Designing a minibinder against a BrnT family toxin

The binder covers a patch of a bacterial BrnT family toxin where loops meet strands and helices. This surface offers a neighbouring proline and phenylalanine, a leucine on another loop, and backbone groups available for hydrogen bonding, including those at the C-terminus.

Target sequence: MNVLYQLQGVEFEWDVNKAQSNLEKHGVTFEEAAEVFFDPFYQFGDATPMTNISCEQRQFIIGYSLQQRLLLVVYVERTQKNRIISARLATRTERKLYEQA

The starting binder, 94 residues long: NEEEEERELLRKVYRLLREFEEKSDELVEDFKEGRISKKEFKKEYREVWVRFVRRLERVLRRSGIDTEEIAERVYARTNKYRLMAREALKRYAQ

Predicted structure:
């Protein structure tokens, strides 16, 4: 079951069960994850897993939420929206990379 | 009346937007001129951005009218400022 969520004129979507599982596992809502896309200094890159199965290209974004937590968010870019796959707190190593970039 | 509430909303929104634009320009200039460090620039700019977003969203929520189009226009205007900050970081860091 998909959620559609709009923030700052950008559309996001996600699976309800995945969002619930992510909150239980990582303590991060996908609503907070969407906030990362608006950090002026976010960093991003390719997160596509190595598999035989053809899948949409996965990206990651690292940045601060409005709650001032540094998050790593995995998503798939679609034509007019971003599909959030997972979100967690950045590791210490990832924080160093964000701060030095 | 609703027309007067919309005018008051627009006044508040554009005041917040102007404050953001001015602070953004000032921080970028301070960084370009070497008056603040890279670390300080990133921290202060993010604080300015977060404060702007929080205040804007509060004003929009309290207005009691449909603000979707206004919010979209305002956020669209901020895009160039955030891009300028990223460009300054790339160009003048180190």
């Amino acid at each position: 079951m998909n959620v559609l969520y709009q923030l700052q004129g950008v559309e996001f979507e996600w699976d309800v069960n995945k969002a619930q599982s992510n909150l239980e596992k990582h303590g991060v809502t996908f609503e907070e994850a969407a906030e990362v896309f608006f950090d002026p200094f976010y960093q991003f890159g390719d997160a596509t897993p190595m598999t035989n199965i053809s899948c949409e290209q996965r990206q990651f974004i690292i940045g601060y939420s409005l709650q001032q937590r540094l998050l790593l968010v995995v998503y798939v870019e679609r034509t007019q929206k971003n599909r959030i796959i997972s979100a967690r707190l950045a590791t210490r190593t990832e924080r160093k990379l964000y701060e030095q970039a | 009346n609703e027309e007067e509430e919309e005018r008051e909303l627009l006044r508040k929104v554009y005041r917040l937007l102007r404050e953001f634009e001015e602070k953004s320009d000032e921080l970028v200039e301070d960084f370009k001129e070497g008056r603040i460090s890279k670390k300080e620039f990133k921290k202060e700019y993010r604080e300015v951005w977060v404060r702007f977003v929080r205040r804007l969203e509060r004003v929009l929520r309290r207005s009691g009218i449909d603000t979707e189009e206004i919010a979209e226009r305002v956020y669209a205007r901020t895009n160039k400022y955030r891009l300028m900050a990223r460009e300054a970081l790339k160009r003048y860091a180190q």

All structures and outcomes here are a model's predictions, and none comes from an experiment.

Binder helix 2 lies against target P40, F41 and L66 and reaches the target's tail, Y98 to A101. Helix 3 also covers target P40 and F41 and extends to target Q6 and Q8. Each step edits the parent, meaning the best binder so far.

1. Problem: Binder R54 hydrogen-bonds to the backbone of target L66, and binder L89 rests on target F41. What do R54L and L89F do? Solution: Predicted binding is reduced, so the parent stays. L54 has no lasting contact, F89 lies against target A101 instead, and binder K38 loses its bond to target Q100. Leucine's side chain cannot hydrogen-bond, which may explain part of the loss.

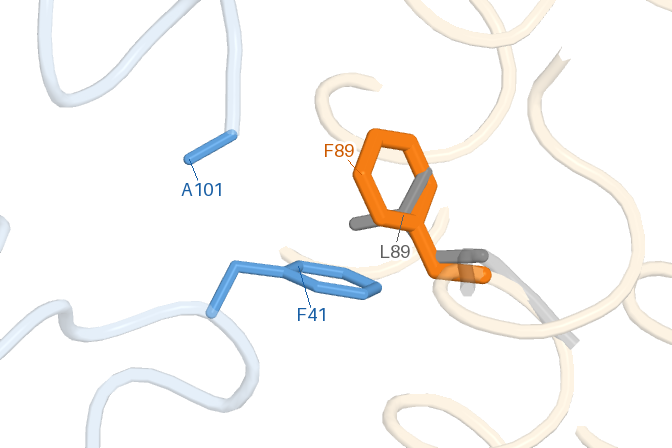
L89F near target F41 and A101, with the old side chain gray, the new one orange and target residues blue. Each close-up shows one of several predicted models, with close polar atoms joined by dashes; the description keeps to bonds found in a majority of the models.

2. Problem: Binder K42 touches target F41 and bonds to the backbone of target Y98, E99 and A101, while binder E72 bonds to target Q6. How do K42R and E72Q fare? Solution: The pair is predicted to weaken binding and is dropped. R42 keeps most contacts but misses target Y98, and Q72 trades its bond for contact with target G9. Even similar side chains may place their polar groups differently enough to matter.

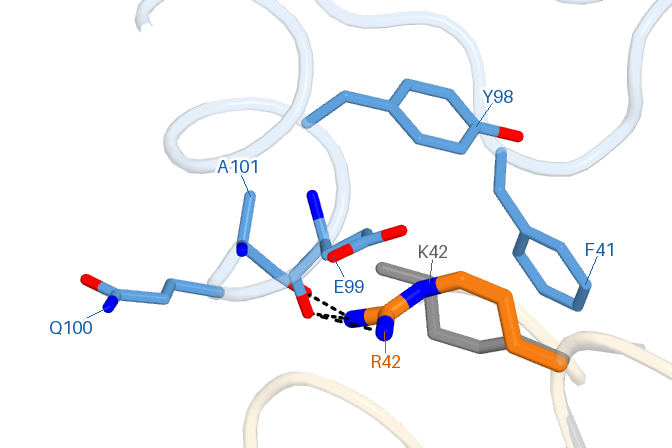
K42R beside target F41 and Y98 to A101.

3. Problem: Binder R86 lies against target P40 and Y42 and bonds to their backbone, as binder R54 bonds to that of target L66. What follows from R54L and R86I? Solution: Predicted binding is reduced, and neither edit is kept. L54 disengages, I86 only grazes target P40, and binder F41 leaves target F41. Shorter, nonpolar side chains probably cannot replace arginine's reach and hydrogen bonds.

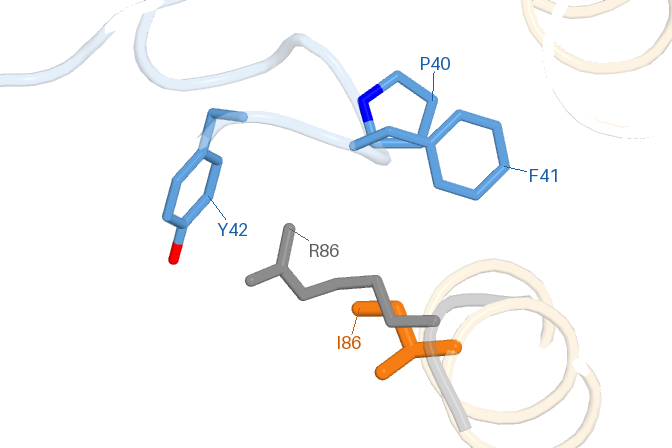
R86I with target P40, F41 and Y42.

4. Problem: Binder K42 holds the target's tail, and binder E72 bonds to target Q6. What about K42Y with E72N? Solution: By the model, this variant is less likely to bind than the parent. Binder Y42 contacts target F41, Y98 and A101 but bonds only to A101. N72 brushes target Q8 and G9, and binder K38 loses its bond to target Q100. Ring packing seems not to repay the lost hydrogen bonds.

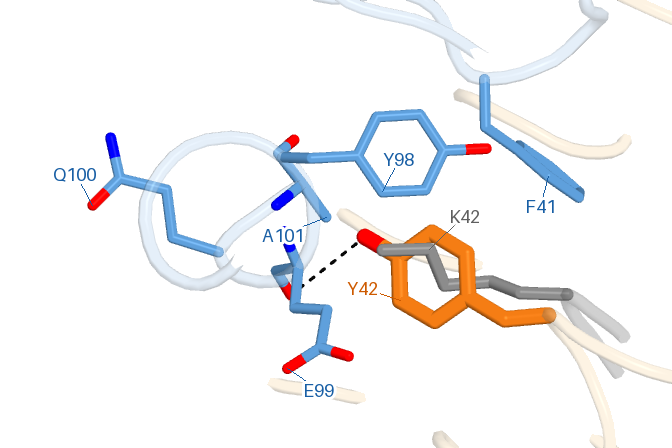
K42Y among target F41 and Y98 to A101.

5. Problem: Binder K38 bonds to the backbone of target Q100 and A101, and binder R46 leans on target Y64. What happens with K38E and R46H? Solution: Predicted binding is greatly reduced, and the parent stands. The model cannot place the variant reliably. Glutamate might be repelled by the target's terminal carboxylate, but its effect cannot be separated from that of R46H.

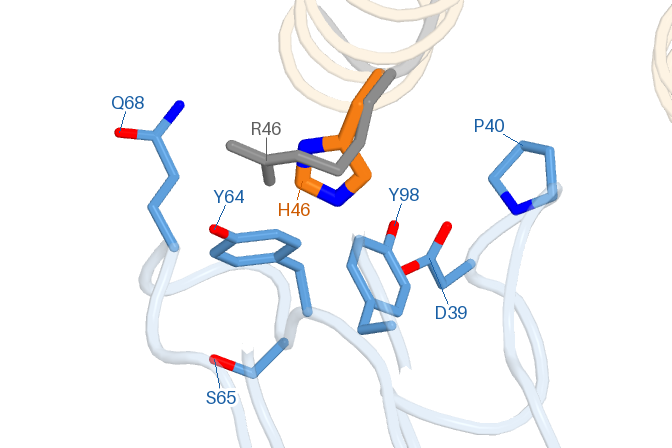
R46H near target D39, Y64 and Q68.

6. Problem: Binder V53 sits against target L66, and binder Y75 against target Q8. Where do V53A and Y75F lead? Solution: They are predicted to impair binding severely and are discarded. A53 scarcely reaches target L66, F75 touches target Q8 and F38, and binder R86 stops packing against target Y42. The cost may lie in thinner cover for the leucine, the missing tyrosine hydroxyl, or both.

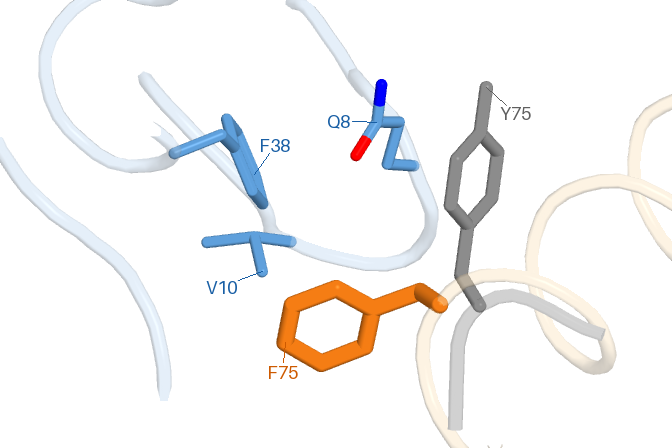
Y75F with target Q8, V10 and F38.

7. Problem: Binder R46 meets target Y64, and binder R54 bonds to target L66. How does the design respond to R46Y and R54M? Solution: It is far less likely to bind, by the model, so the parent remains. No dependable arrangement emerges to explain this, though helix 2 may miss the arginines' charge and hydrogen-bond donors.

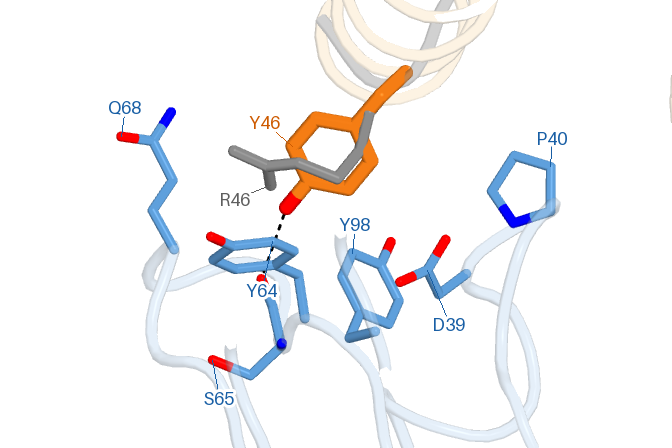
R46Y beside target D39, Y64 and Q68.

8. Problem: Binder K42 engages target F41 and the tail, while binder Y75 touches target Q8. What comes of K42Y with Y75L? Solution: Predicted binding is sharply reduced, and both edits are dropped. The binder's position is too uncertain to read contacts. K42Y fares less badly in step 4, which hints at a cost from Y75L without isolating it.

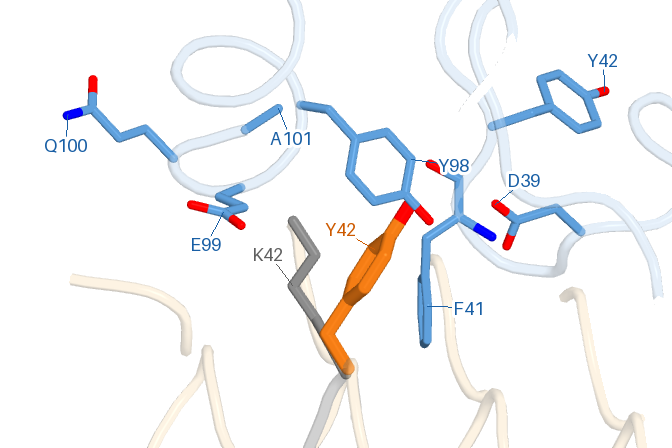
K42Y, laid onto the parent's pose, near target F41 and Y98 to A101.

9. Problem: Binder R46 and Y75 rest on target Y64 and Q8, respectively. What if the edits are R46E and Y75E? Solution: They are predicted to weaken binding greatly and are not kept. The model finds no trustworthy placement. Added negative charge may be unwelcome near acidic target residues such as D39.

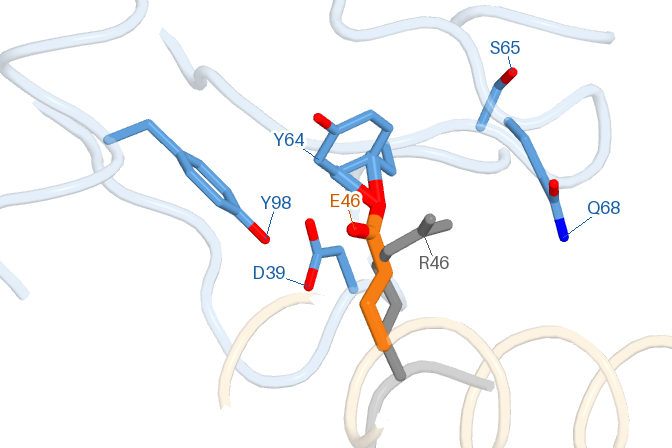
R46E with target D39, Y64 and Y98.

10. Problem: On helix 3, binder E68 skims target Q6, and binder R82 lies on target P40. What do E68F and R82K bring? Solution: Predicted binding is greatly improved, and this variant becomes the parent. F68 settles against target Q6, while K82 keeps target P40 and adds a bond to the backbone of target F38. Binder R86 loses its packing against target P40. The ring's broad face and the lysine's new bond may both contribute.

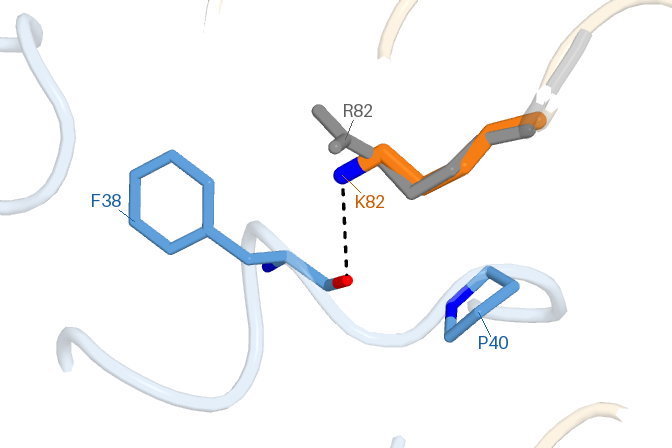
R82K beside target F38 and P40.

11. Problem: In this parent, binder R46 touches target Y64 and bonds to target Q68, and binder R54 bonds to target L66. How do R46A and R54K compare? Solution: The variant is much less likely to bind, by the model, and is set aside. A46 has no stable contact, and K54 hardly meets target L66. Binder K42 and K82 lose their bonds to target E99 and F38, respectively, suggesting that the arginines help seat the wider interface.

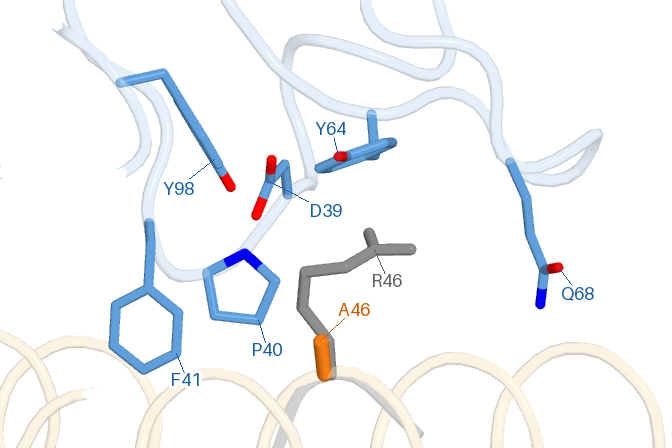
R46A near target F41, Y64 and Q68.

12. Problem: Binder A85 nestles against target F41, and binder R46 contacts target Y64 and Q68. What is the effect of R46M and A85H? Solution: Predicted binding is heavily reduced, leaving the parent in place. The modelled complex is unreliable, so reasons are tentative: histidine may crowd target F41, and methionine lacks arginine's charge.

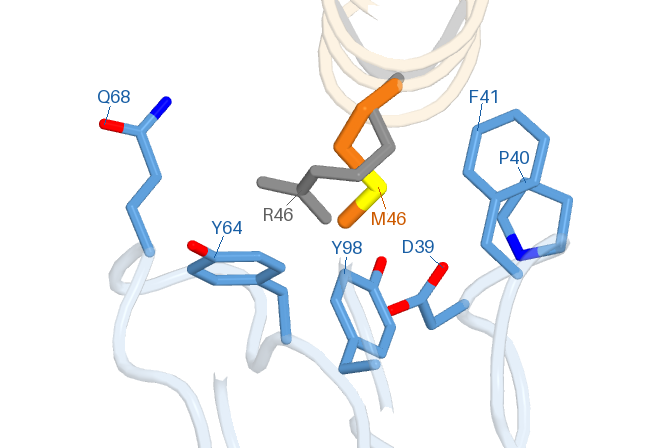
R46M among target P40, Y64 and Q68.

13. Problem: Binder V50 touches target L66, while binder K82 touches target P40 and bonds to target F38. What do V50N and K82L change? Solution: They are predicted to impair binding strongly and are discarded. Both positions keep their packing, but the bond to target F38 disappears, as do those from binder K42 to target E99 and binder R46 to target Q68. Polar asparagine may also be a poor partner for the target's leucine.

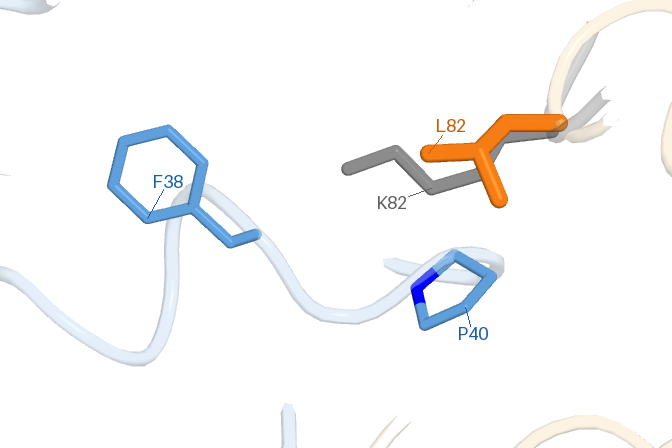
K82L with target F38 and P40.

14. Problem: Binder Y75 meets target Q8, and binder R86 bonds to the backbone of target P40 and Y42. What results from Y75Q and R86F? Solution: Predicted binding is greatly reduced, so the parent stays. Q75 makes only glancing contacts, and F86 rests on target F41. Binder V53, L56 and E57 now engage target Q8, but bonds to target Q68, Y98 and Q100 vanish. The binder may have shifted into a poorer fit.

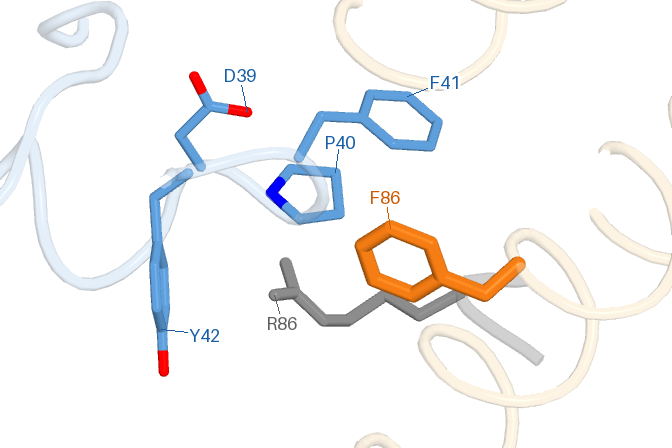
R86F beside target D39 to Y42.

15. Problem: Binder K42 bonds to the target's tail, and binder V53 covers target L66. How do K42L and V53E turn out? Solution: The pair is predicted to weaken binding substantially and is dropped. L42 retains contact with target F41 but makes no bonds to the tail. E53 still touches target L66 and bonds to target Q8. That gain probably cannot offset releasing the tail and putting a charge beside leucine.

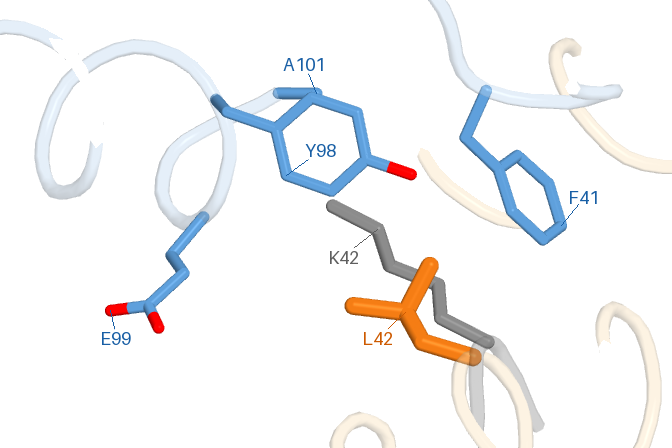
K42L near target F41, Y98, E99 and A101.

16. Problem: Binder F41 presses against target F41, and binder Y75 against target Q8. What should we expect of F41Q and Y75N? Solution: By the model, the variant is far less likely to bind than the parent. Its placement is unresolved, but small amides plausibly lack the packing surface of the aromatic rings.

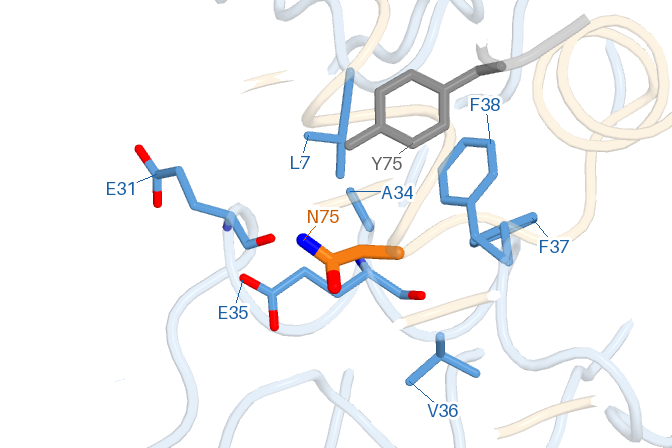
Y75N, laid onto the parent's pose, near target L7, F37 and F38.

17. Problem: Binder E33 on helix 1 and L56 on helix 2 have no persistent contact with the target. What do E33K and L56V do? Solution: Predicted binding is improved, and the variant becomes the parent. Neither new residue engages the target, and binder R46 loses its bond to target Q68. The contacts do not explain the gain, which might reflect overall charge or internal packing.

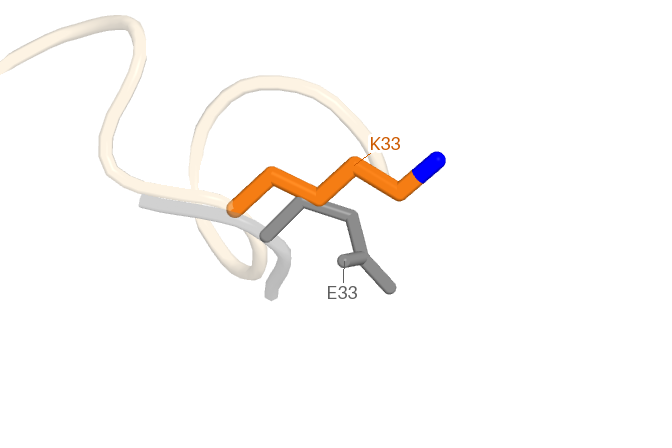
E33K, with no target residue close enough to be drawn.

The best design carries E33K, L56V, E68F and R82K, and its predicted binding is greatly improved over the start, with a confidently modelled interface.

Final sequence: NEEEEERELLRKVYRLLREFEEKSDELVEDFKKGRISKKEFKKEYREVWVRFVRRVERVLRRSGIDTFEIAERVYARTNKYKLMAREALKRYAQ

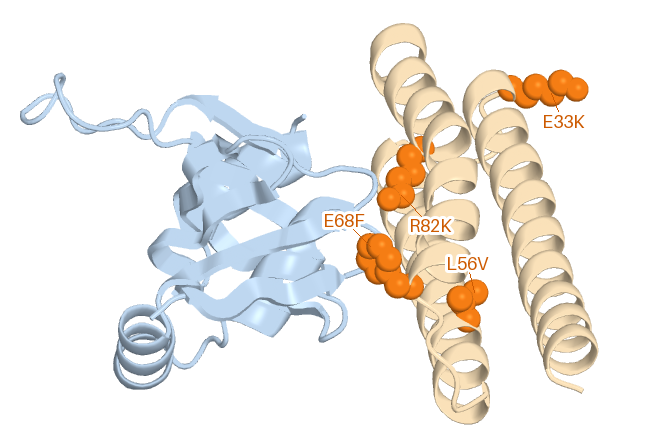
The whole final complex, with the target pale blue, the binder pale orange and side chains that differ from the start as orange spheres.

What does this target want from a binder? The predictions favor aromatic and nonpolar cover for target P40 and F41, supplied by binder F41, Y45, W49, L89 and the small A85, with binder V50 and V53 over target L66. Around target Q6 to G9, they favor the rings of binder F68 and Y75.

They also favor long, positive hydrogen-bond donors directed at the target's backbone: binder K38 and K42 at the tail, R54 at target L66, K82 at target F38 and R86 at target P40. Binder R46 is best kept beside target Y64, although its bond to target Q68 appears dispensable.

The predictions argue against making those donors nonpolar or acidic, and against shrinking the packing residues or replacing them with amides or acids. Because every edit comes in a pair, each preference for a single position remains an inference.